# Fitting an antibody Fv to a virion structural protein from Salacisavirus pssm2

A single lysine stands out at this site on the virion structural protein of Salacisavirus pssm2. It projects from a strand, and the starting Fv surrounds it with aromatic rings and acidic side chains. Nobody has measured binding here: every structure and outcome is a computational prediction.

Target: MQAVFTTNITIYTGTDFAQTFVLEDTQSNSVMNLNDYTGCAQLKRFESSTKTADFAISFASDRNTGRLSIEMLESVTSTLKPGKYFYDLLLNSPNGTTTRVVEGVALVKKSVTRL

Starting Fv: VH: EVQLVQSGAEVKKPGASVKVSCKASGYDIRKYFHYWVRQAPGQGLEWIGEIASKFGFINFNEKFKSRATLTVDTSTSTAYLELSSLRSEDTAVYYCAREGEDVYWGQGTLVTVSS VL: DIQMTQSPSSLSASVGDRVTITCKASQNMDGWPAWFQQKPGKAPKGLIRSTTILESGVPSRFSGSGSGTDFTLTISSLQPEDFATYYCQQDDTLTITFGQGTKVEIK

The two are predicted to dock like this:
């Protein structure tokens, strides 16, 4: 069984964002095998709201490492309104099970440097 | 029906602490930010801090950061504000609020600090 | 920190009047501007979120507008129940700030 990992992230508008996670199997306390998994992660103002943005999901080339990243390009982060958001990451297993593996608050902040 | 019901009025001496409760009903307290605001007699609204306890997110107005504690007891669906080292200028009505698409407020708790 | 300044601090008006209250931020507000109504002895009540969006059950005579540093609350035709104090609020990532309030009184 996969435990939900709670962590808060910060996104600076006008920058590329990436956050890497290492997912573990709660039964073995070893890294999760992510072979044939897909993922979806979204940013929302309120849990009941329509999404504000999607994250792109990037798995490590060696899926046995349990590593994946959620990413957002500068072209998307530039459109974000600063504030407090909720986010989560859902995984779909190869057998069709969907689980939430990460969730938290996303702080969207204005960059000091402007491009 | 969403409701926030606060604890009753308190009279405290300078240097004491107060703990105000805010019992939530009609929704899942874990799914929302809750914030606390106070209003001194004849004055405007002053933000104290906010909490999303499920995500370990607590944020304070710097004025209160050293003296205020925010908690949520999910088993009783109750948010708490504790303010220590009370002074006469802490005399105010204290409000809890649930942030969301609609904002809901508790009825307020008068805290009087006098020698 | 962002400072919010409301204008006017008080006003007198008659039933049926159009009332406009202005809120000015000390720096560009890219956050979530809101407006609240408070009657004497009562908790505040949300009116407007996200600059323009009416909260549930708020009469359509209330409207919000603005951008950048300048935001307004308009009551198109003042009703007897609208005599209250109004506060603007902004939520800027790590801070929530209220304006000092505008008292709307019977003329």
């Amino acid at each position: 069984m996969q435990a939900v990992f709670t962590t808060n992230i910060t996104i600076y508008t006008g920058t590329d964002f990436a956050q890497t996670f290492v997912l573990e199997d709660t039964q073995s306390n070893s890294v999760m095998n992510l072979n044939d998994y897909t993922g979806c992660a979204q940013l929302k103002r309120f849990e009941s709201s329509t999404k504000t943005a999607d994250f792109a999901i990037s798995f490590a080339s060696d899926r046995n490492t349990g590593r994946l990243s959620i990413e957002m390009l500068e072209s998307v982060t530039s459109t974000l309104k600063p504030g407090k958001y909720f986010y989560d990451l859902l995984l779909n297993s190869p057998n069709g099970t969907t689980t939430r593996v990460v969730e938290g608050v996303a702080l969207v902040k204005k960059s000091v440097t402007r491009l | 029906e969403v409701q926030l019901v606060q604890s009753g009025a308190e009279v405290k001496k300078p240097g004491a602490s107060v703990k105000v409760s805010c019992k939530a009903s009609g929704y899942d307290i874990r799914k929302y930010f809750h914030y606390w605001v106070r209003q001194a007699p004849g004055q405007g609204l002053e933000w104290i801090g906010e909490i999303a306890s499920k995500f370990g997110f607590i944020n304070f107005n710097e004025k209160f950061k050293s003296r205020a504690t925010l908690t949520v007891d999910t088993s009783t669906s109750t948010a708490y504000l504790e303010l220590s080292s009370l002074r006469s200028e802490d005399t105010a009505v204290y409000y809890c609020a649930r942030e969301g698409e609609d904002v809901y407020w508790g009825q307020g708790t008068l805290v009087t600090v006098s020698s | 920190d962002i400072q919010m300044t409301q204008s006017p601090s008080s006003l007198s008006a008659s039933v049926g009047d159009r009332v406009t209250i202005t809120c000015k931020a000390s720096q560009n507000m890219d956050g979530w501007p809101a407006w609240f109504q408070q009657k004497p002895g009562k908790a505040p009540k949300g009116l407007i979120r996200s600059t323009t969006i009416l909260e549930s059950g708020v009469p359509s005579r209330f409207s919000g507008s603005g951008s950048g540093t300048d935001f307004t609350l308009t009551i198109s035709s003042l009703q007897p129940e609208d005599f209250a104090t109004y506060y603007c609020q902004q939520d800027d990532t790590l801070t929530i700030t209220f304006g000092q309030g505008t008292k709307v009184e019977i003329k």

Numbering runs sequentially along each chain. Binder residues are marked HC (heavy chain) or LC (light chain), and unmarked residues belong to the target.

The lysine is Lys84, which initially pairs with HC Glu50, HC Glu99 and LC Asp91. Beside it, HC Phe33, HC Phe55 and HC Phe57 cover a hydrophobic patch formed by Phe86, Val105 and Leu107. The loop from Arg45 to Ser49 forms one edge of the site, while the light chain meets another around Lys81, Pro82 and Lys110. Each variant is built on the incumbent, the best design so far.

## 1. LC Asp30Asn

Once LC Asp30Asn is made, the predicted interaction stays about as strong as in the starting design. The neutral amide still rests against Pro82 but gives up the salt bridge to Lys110. Elsewhere, HC Glu101 gains a hydrogen bond to Ser49, so the bridge may be either dispensable or compensated. The change is not kept.

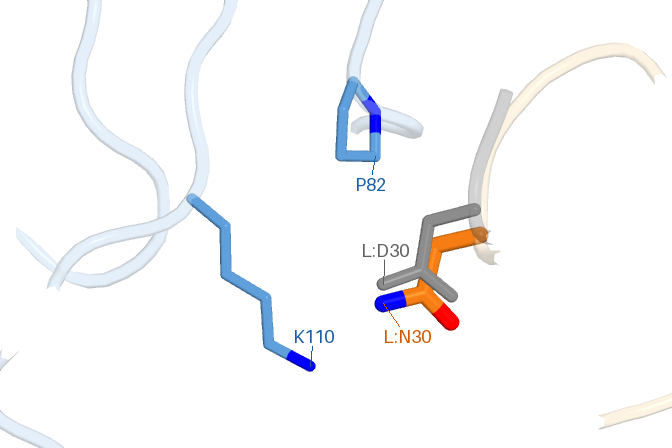
LC Asp30Asn beside Pro82 and Lys110, with the old side chain in gray, the new one in orange and target residues in blue. Dashes in these pictures mark polar contacts in a single prediction; a bond that most other predictions lack is treated as absent in the text.

## 2. HC Phe33Pro and HC Glu50Arg

Combining HC Phe33Pro with HC Glu50Arg makes predicted binding far weaker, and the incumbent stays. The variant cannot be placed reliably on the target. Proline removes the ring that lies against Lys84, Phe86 and Val105, while arginine puts a positive charge where an acid pairs with Lys84. Either could be responsible.

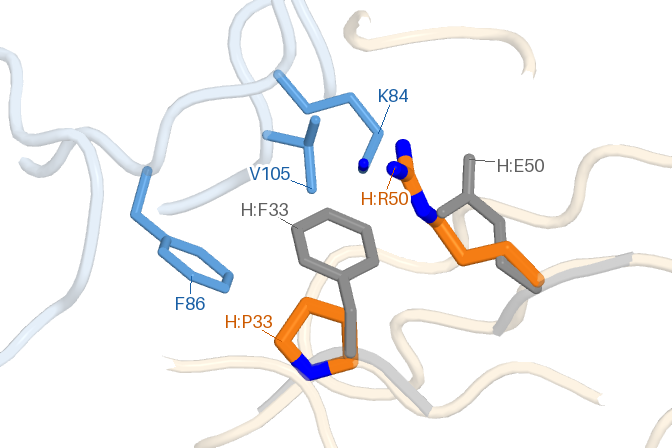
HC Phe33Pro and HC Glu50Arg laid onto the earlier design's pose, with Lys84, Phe86 and Val105.

## 3. HC Gly56Arg

The binder bearing HC Gly56Arg is predicted to stick about as well as the incumbent. This CDR-H2 glycine has no consistent target contact, whereas arginine hydrogen bonds to the backbone of Thr6. Holding a long, flexible side chain still may cost as much as that bond returns. Glycine stays.

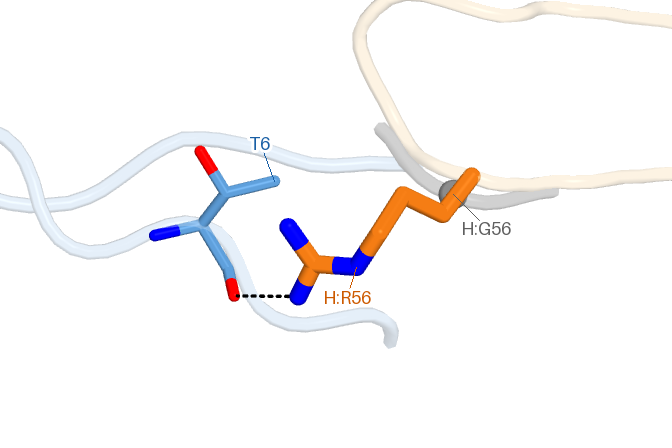
HC Gly56Arg shown with Thr6.

## 4. HC Lys31Arg and LC Trp32Tyr

On prediction alone, the variant with HC Lys31Arg and LC Trp32Tyr may well bind as tightly as the incumbent. Arginine keeps the lysine's contact with Glu47 and adds a salt bridge to it. Tyrosine lies against Arg45 and Lys81 as tryptophan does, but trades packing against Tyr85 for a hydrogen bond. LC Asp91 loses its bridge to Lys84, so gains and losses may cancel. Neither change is kept.

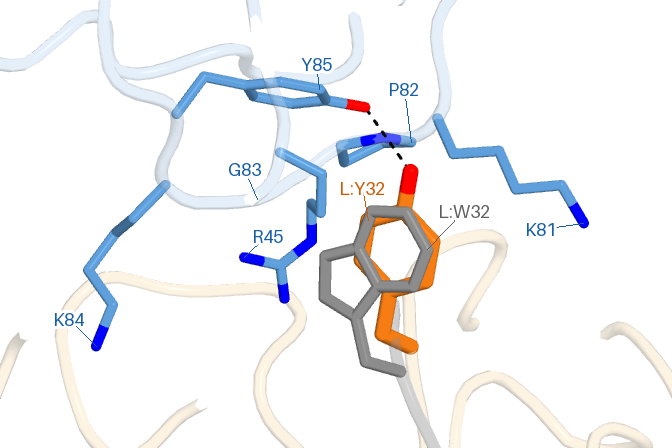
LC Trp32Tyr among Arg45, Lys81, Lys84 and Tyr85.

## 5. HC Phe33Val

Once HC Phe33Val is made, the modelled interaction is undermined. Phenylalanine spans Lys84, Phe86 and Val105, whereas valine only grazes Phe86, and a new salt bridge from HC Lys54 to Glu47 does not make up the difference. This single change suggests that the position needs reach or a flat ring as well as hydrophobicity. Phenylalanine stays.

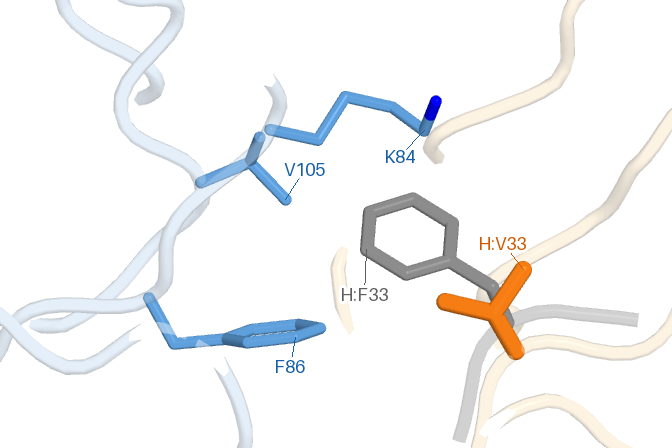
HC Phe33Val with Lys84, Phe86 and Val105.

## 6. HC Phe33Tyr, HC Phe57Ile and LC Asp91Ile

Together, HC Phe33Tyr, HC Phe57Ile and LC Asp91Ile make computed binding much weaker, and all are dropped. No trustworthy arrangement of the complex emerges. The changes add a hydroxyl at the hydrophobic patch, remove the ring over Lys84, Val105 and Leu107, and delete an acid paired with Arg45 and Lys84. Their effects cannot be separated.

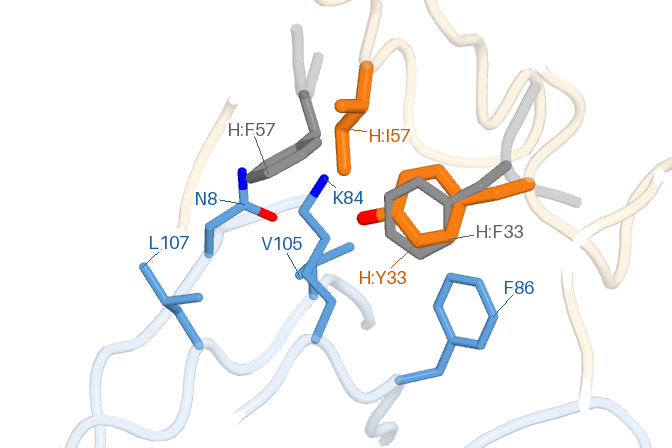
HC Phe57Ile and HC Phe33Tyr with Lys84, Phe86, Val105 and Leu107.

## 7. HC Glu50Gln, HC Phe55Ile and LC Asp91Arg

The binder bearing HC Glu50Gln, HC Phe55Ile and LC Asp91Arg is expected to stick far worse than the incumbent, which stays. Its position on the target is uncertain. Neutralizing one acid and reversing another probably makes the pocket less welcoming to Lys84. Losing the ring that covers Thr6, Phe86 and the stretch from Glu103 to Val105 could also hurt.

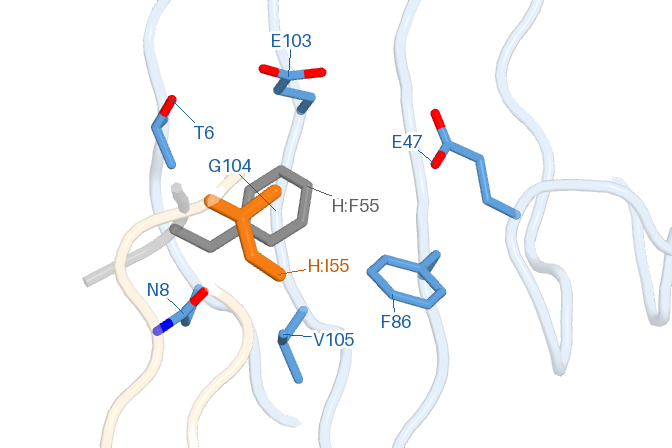
HC Phe55Ile with Thr6, Phe86, Glu103, Gly104 and Val105.

## 8. LC Asn28His and LC Thr93Ile

Taken as a whole, the variant with LC Asn28His and LC Thr93Ile may well match the incumbent in predicted affinity. Histidine brushes Lys110, where asparagine has no regular partner. Isoleucine keeps the threonine's contacts with Gly83 and Lys109 and extends to Leu107 and Val108. The wider contact brings no evident benefit, and neither change is carried forward.

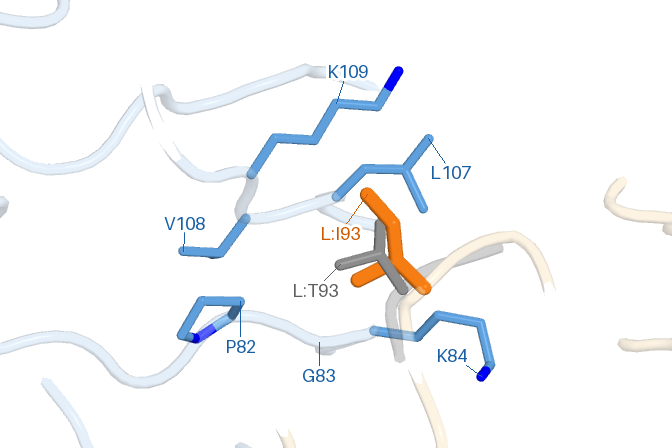
LC Thr93Ile beside Gly83, Leu107, Val108 and Lys109.

## 9. HC Phe57Thr

Once HC Phe57Thr is made, the predicted interaction is severely undermined. Phenylalanine covers Lys84, Val105 and Leu107, and with a small polar residue in its place the Fv has no dependable placement. Nothing else changes, so the ring looks like an anchor, probably shielding both the hydrophobic patch and the lysine's aliphatic stem. The incumbent stays.

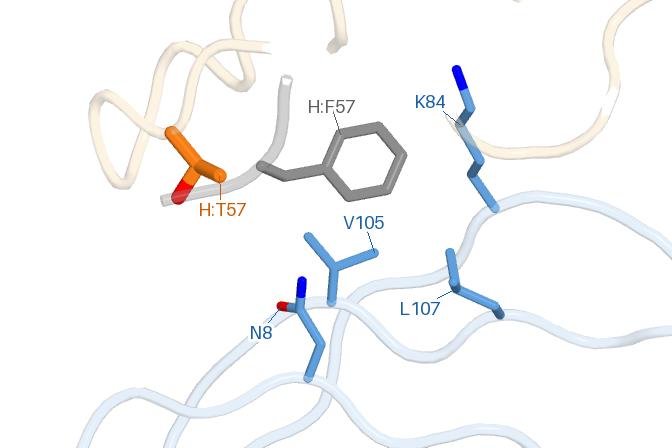
HC Phe57Thr with Asn8, Lys84, Val105 and Leu107.

## 10. HC Gly100Arg, LC Trp32His and LC Pro33Leu

The set of HC Gly100Arg, LC Trp32His and LC Pro33Leu makes predicted binding weaker and is discarded. Where glycine only skims Phe46, arginine leans on Phe46 and Lys84 and hydrogen bonds to the Arg45 backbone, but brings its positive charge close to Arg45 and Lys84. Histidine retains the tryptophan's contacts with Arg45 and Lys81 but loses Tyr85, and LC position 33 has no lasting contact either way. Repulsion is a plausible cause, though it is not isolated.

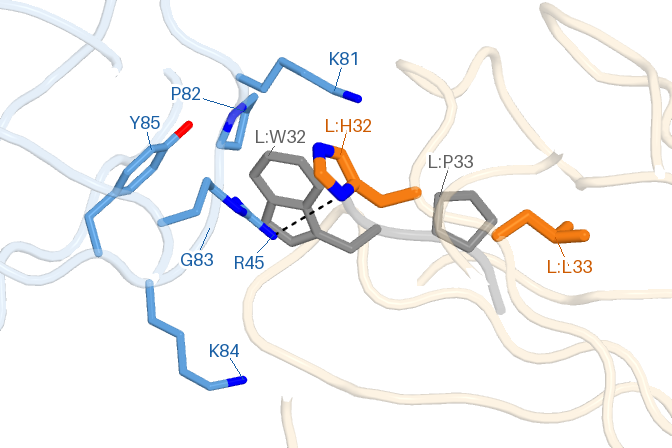
LC Trp32His and LC Pro33Leu with Arg45, Lys81 and Tyr85.

## 11. HC Phe33Gln and HC Glu99Asp

The binder bearing HC Phe33Gln and HC Glu99Asp is modelled as sticking worse than the incumbent. Glutamine offers a hydrogen bond to Lys84 in place of the ring's broad packing. The shorter acid no longer bridges to Lys84 and just reaches Phe46. LC Asp91 also loses its bridge to Lys84, and HC Glu50 its packing there, suggesting a looser pocket. Both changes are dropped.

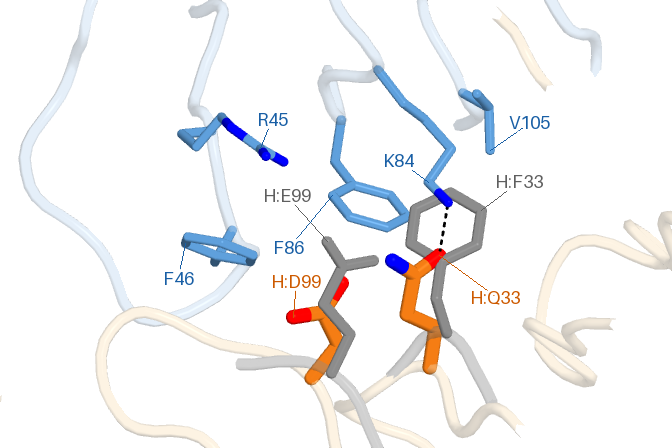
HC Phe33Gln and HC Glu99Asp with Phe46, Lys84, Phe86 and Val105.

## 12. LC Gly31Tyr

Taken alone, the LC Gly31Tyr variant may well bind as tightly as the incumbent, according to the prediction. Glycine makes glancing contact with Lys81 and Pro82, while tyrosine settles against Lys81. A ring beside a flexible loop lysine may bury too little to matter. The change is not kept.

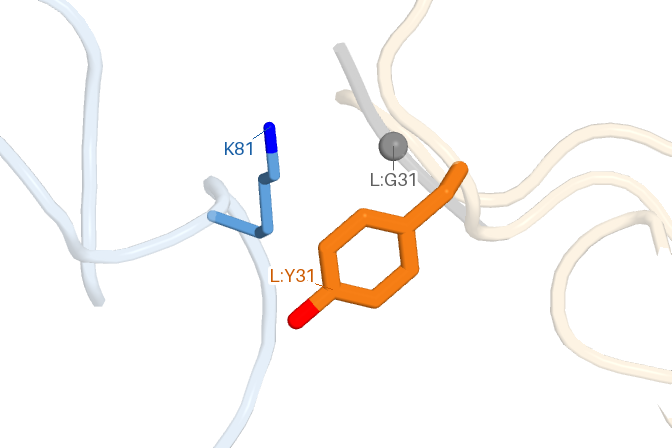
LC Gly31Tyr beside Lys81, with the old binder laid onto the new pose.

## 13. HC Ala52Leu and HC Lys54Arg

Once HC Ala52Leu and HC Lys54Arg are made, the predicted interaction is strengthened, and this variant becomes the incumbent. Leucine reaches Phe86, where alanine has no stable contact. Arginine keeps the lysine's salt bridge to Glu103 and adds one to Glu47, although it sits near Arg100 and HC Lys31 loosens from Glu47. Fuller packing and better charge pairing could both contribute.

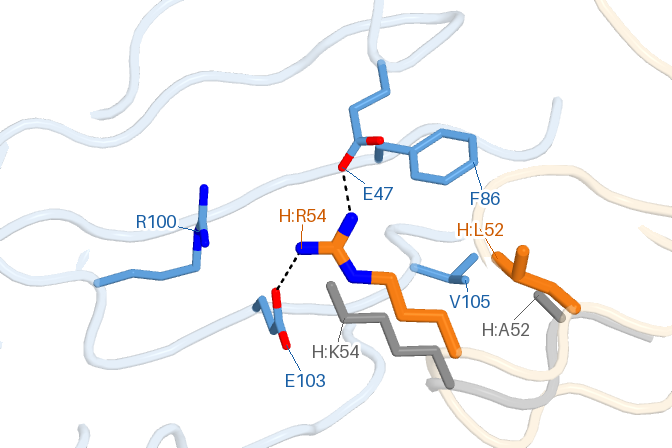
HC Lys54Arg and HC Ala52Leu with Glu47, Phe86, Arg100 and Glu103.

## 14. HC Lys31Asp, LC Trp32Ile and LC Thr93Gln

Introducing HC Lys31Asp, LC Trp32Ile and LC Thr93Gln makes computed binding weaker, so none is kept. Aspartate puts a negative charge near Glu47, and HC Arg54 loses its bridges to Glu47 and Glu103. Isoleucine only brushes Pro82, where tryptophan spreads from Arg45 to Tyr85. Glutamine still meets Gly83 but lacks the threonine's hydrogen bonds to the Gly83 and Val108 backbones. Any of these could outweigh small gains elsewhere, such as HC Glu99 pairing with Lys84.

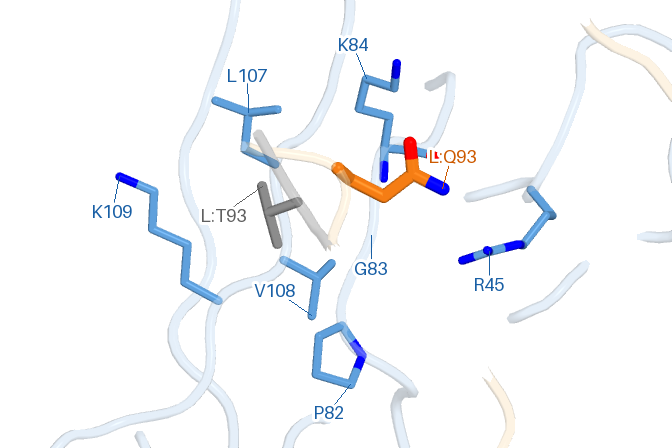
LC Thr93Gln with Gly83, Leu107, Val108 and Lys109.

## 15. HC Gly100Asp

The binder bearing HC Gly100Asp is predicted to stick far better than the incumbent, and replaces it. Glycine hardly engages Phe46, whereas aspartate hydrogen bonds to the backbone of Glu47 and Ser48 and to the Ser48 side chain. HC Lys31 and HC Tyr32 close in on Glu47, and HC Glu99 on Phe46, although HC Glu99 loses a bridge to Arg45 and LC Trp32 its packing against Tyr85.

A short carboxylate is well suited to accepting bonds from backbone amides and a serine hydroxyl, so it probably pins this loop. The arginine in variant 10 cannot play that role.

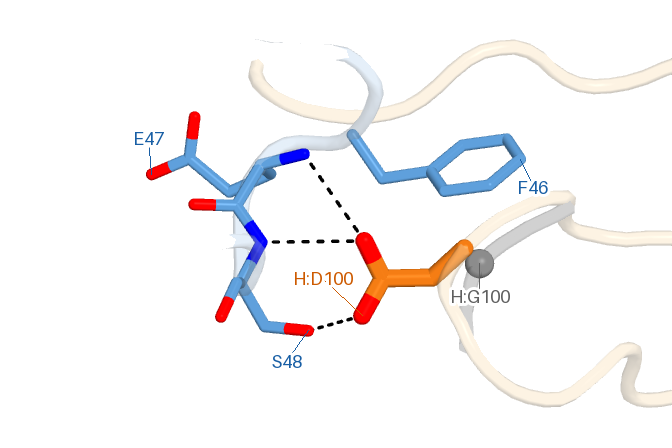
HC Gly100Asp with Phe46, Glu47 and Ser48.

## 16. LC Trp32Asn and LC Asp91Asn

As modelled, the variant with LC Trp32Asn and LC Asp91Asn may well bind as tightly as the incumbent. Contact with Lys81 fades, the aspartate's salt bridges to Arg45 and Lys84 disappear, and LC Thr93 lets go of Gly83 and Leu107. LC Asp92 and LC Leu94 pick up Pro82 and Leu107 respectively, but the contacts do not fully explain the tolerance. The incumbent stays.

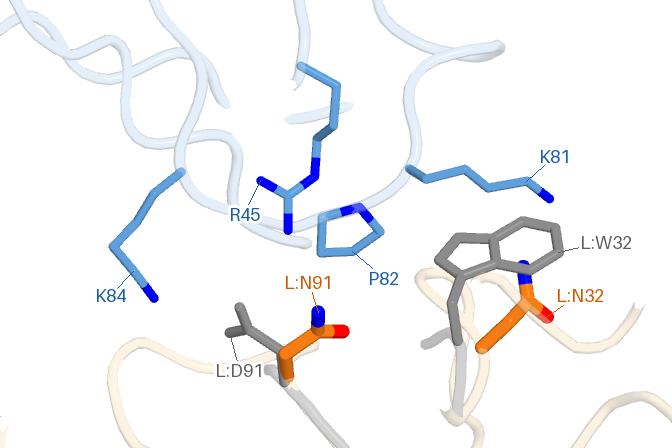
LC Trp32Asn and LC Asp91Asn with Arg45, Lys81, Pro82 and Lys84.

## 17. HC Leu52Pro

Once HC Leu52Pro is made, the computed interaction is greatly weakened. Proline contacts Val105 in place of Phe86, while HC Lys31 gains a bridge to Glu47 and LC Asn28 loses a backbone hydrogen bond to Lys110. The original alanine also lacks the Phe86 contact, so proline may do further harm by constraining CDR-H2, which carries HC Phe55 and HC Phe57. Leucine stays.

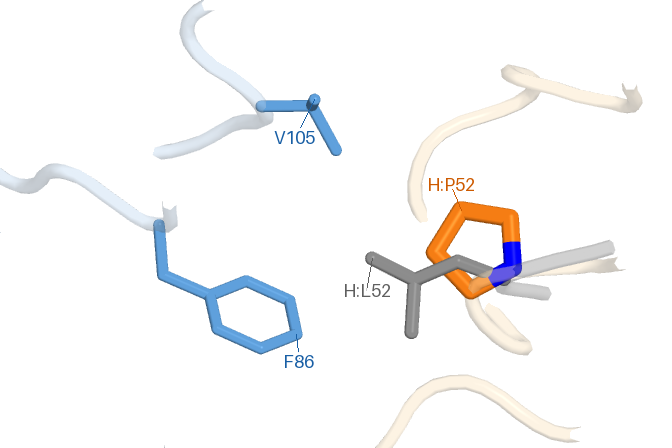
HC Leu52Pro with Phe86 and Val105.

## 18. HC Lys31Arg, LC Met29Tyr and LC Gly31Leu

Adding HC Lys31Arg, LC Met29Tyr and LC Gly31Leu makes predicted binding stronger, and all are kept. Arginine adds a salt bridge to the existing Glu47 contact. Tyrosine lies against Pro82 and Lys110, which methionine only grazes, and hydrogen bonds to the Lys110 backbone. Leucine makes a faint new contact with Lys81, while LC Trp32 regains Tyr85 and LC Thr93 settles against Val108. The tyrosine is a tempting explanation, since HC Lys31Arg also appears in the neutral variant 4, but no variant isolates it.

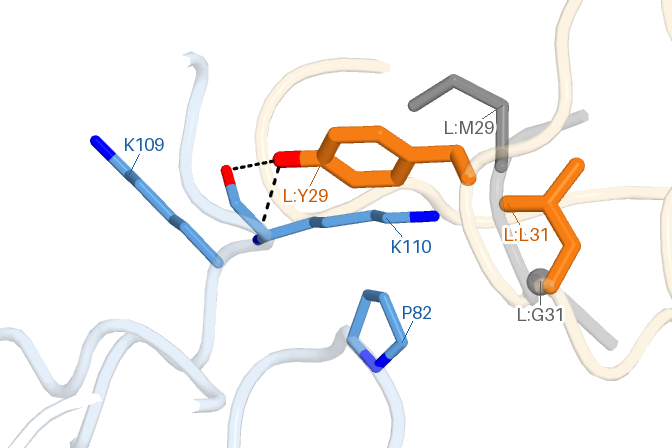
LC Met29Tyr and LC Gly31Leu with Pro82, Lys109 and Lys110.

## What this target wants from a binder

Variant 18 is the best design overall, and is predicted to bind far better than the start. It carries HC Lys31Arg, HC Ala52Leu, HC Lys54Arg, HC Gly100Asp, LC Met29Tyr and LC Gly31Leu.

Final Fv: VH: EVQLVQSGAEVKKPGASVKVSCKASGYDIRRYFHYWVRQAPGQGLEWIGEILSRFGFINFNEKFKSRATLTVDTSTSTAYLELSSLRSEDTAVYYCAREDEDVYWGQGTLVTVSS VL: DIQMTQSPSSLSASVGDRVTITCKASQNYDLWPAWFQQKPGKAPKGLIRSTTILESGVPSRFSGSGSGTDFTLTISSLQPEDFATYYCQQDDTLTITFGQGTKVEIK

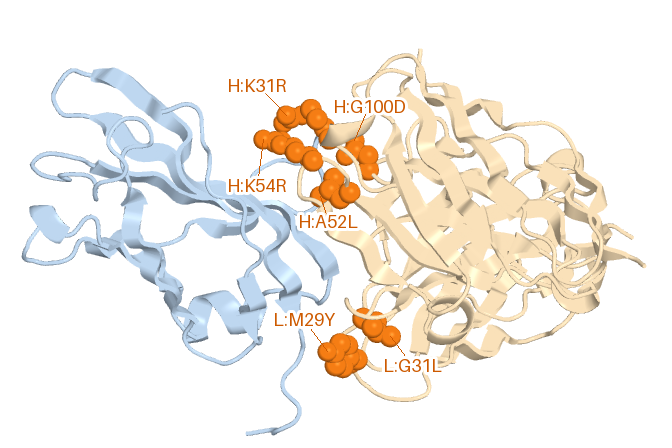
The whole final complex, with the target in pale blue, the binder in pale orange and side chains that differ from the start as orange spheres.

The predictions favor large hydrophobic side chains over Lys84, Phe86, Val105 and Leu107. Single changes support phenylalanine at HC 33 and HC 57, and leucine over proline at HC 52. HC Phe55 completes the cover and HC Glu50 supplies a countercharge for Lys84, although both are tested only in combinations.

At the Glu47 and Ser48 loop, they favor a short hydrogen bond acceptor, with HC Asp100 giving the clearest gain from a single change. Arginines at HC 31 and HC 54, facing Glu47 and Glu103, and a tyrosine at LC 29, facing Pro82 and Lys110, belong to favorable combinations. Much of the light chain edge appears tolerant, and extra contact there often adds nothing. Even LC Trp32 and LC Asp91 can both become asparagine in a design carrying HC Asp100.

The predictions argue against shrinking the central rings or putting proline at HC 52. Less directly, they also warn against positive charge beside Arg45 and Lys84, and against an acid at HC 31 facing Glu47.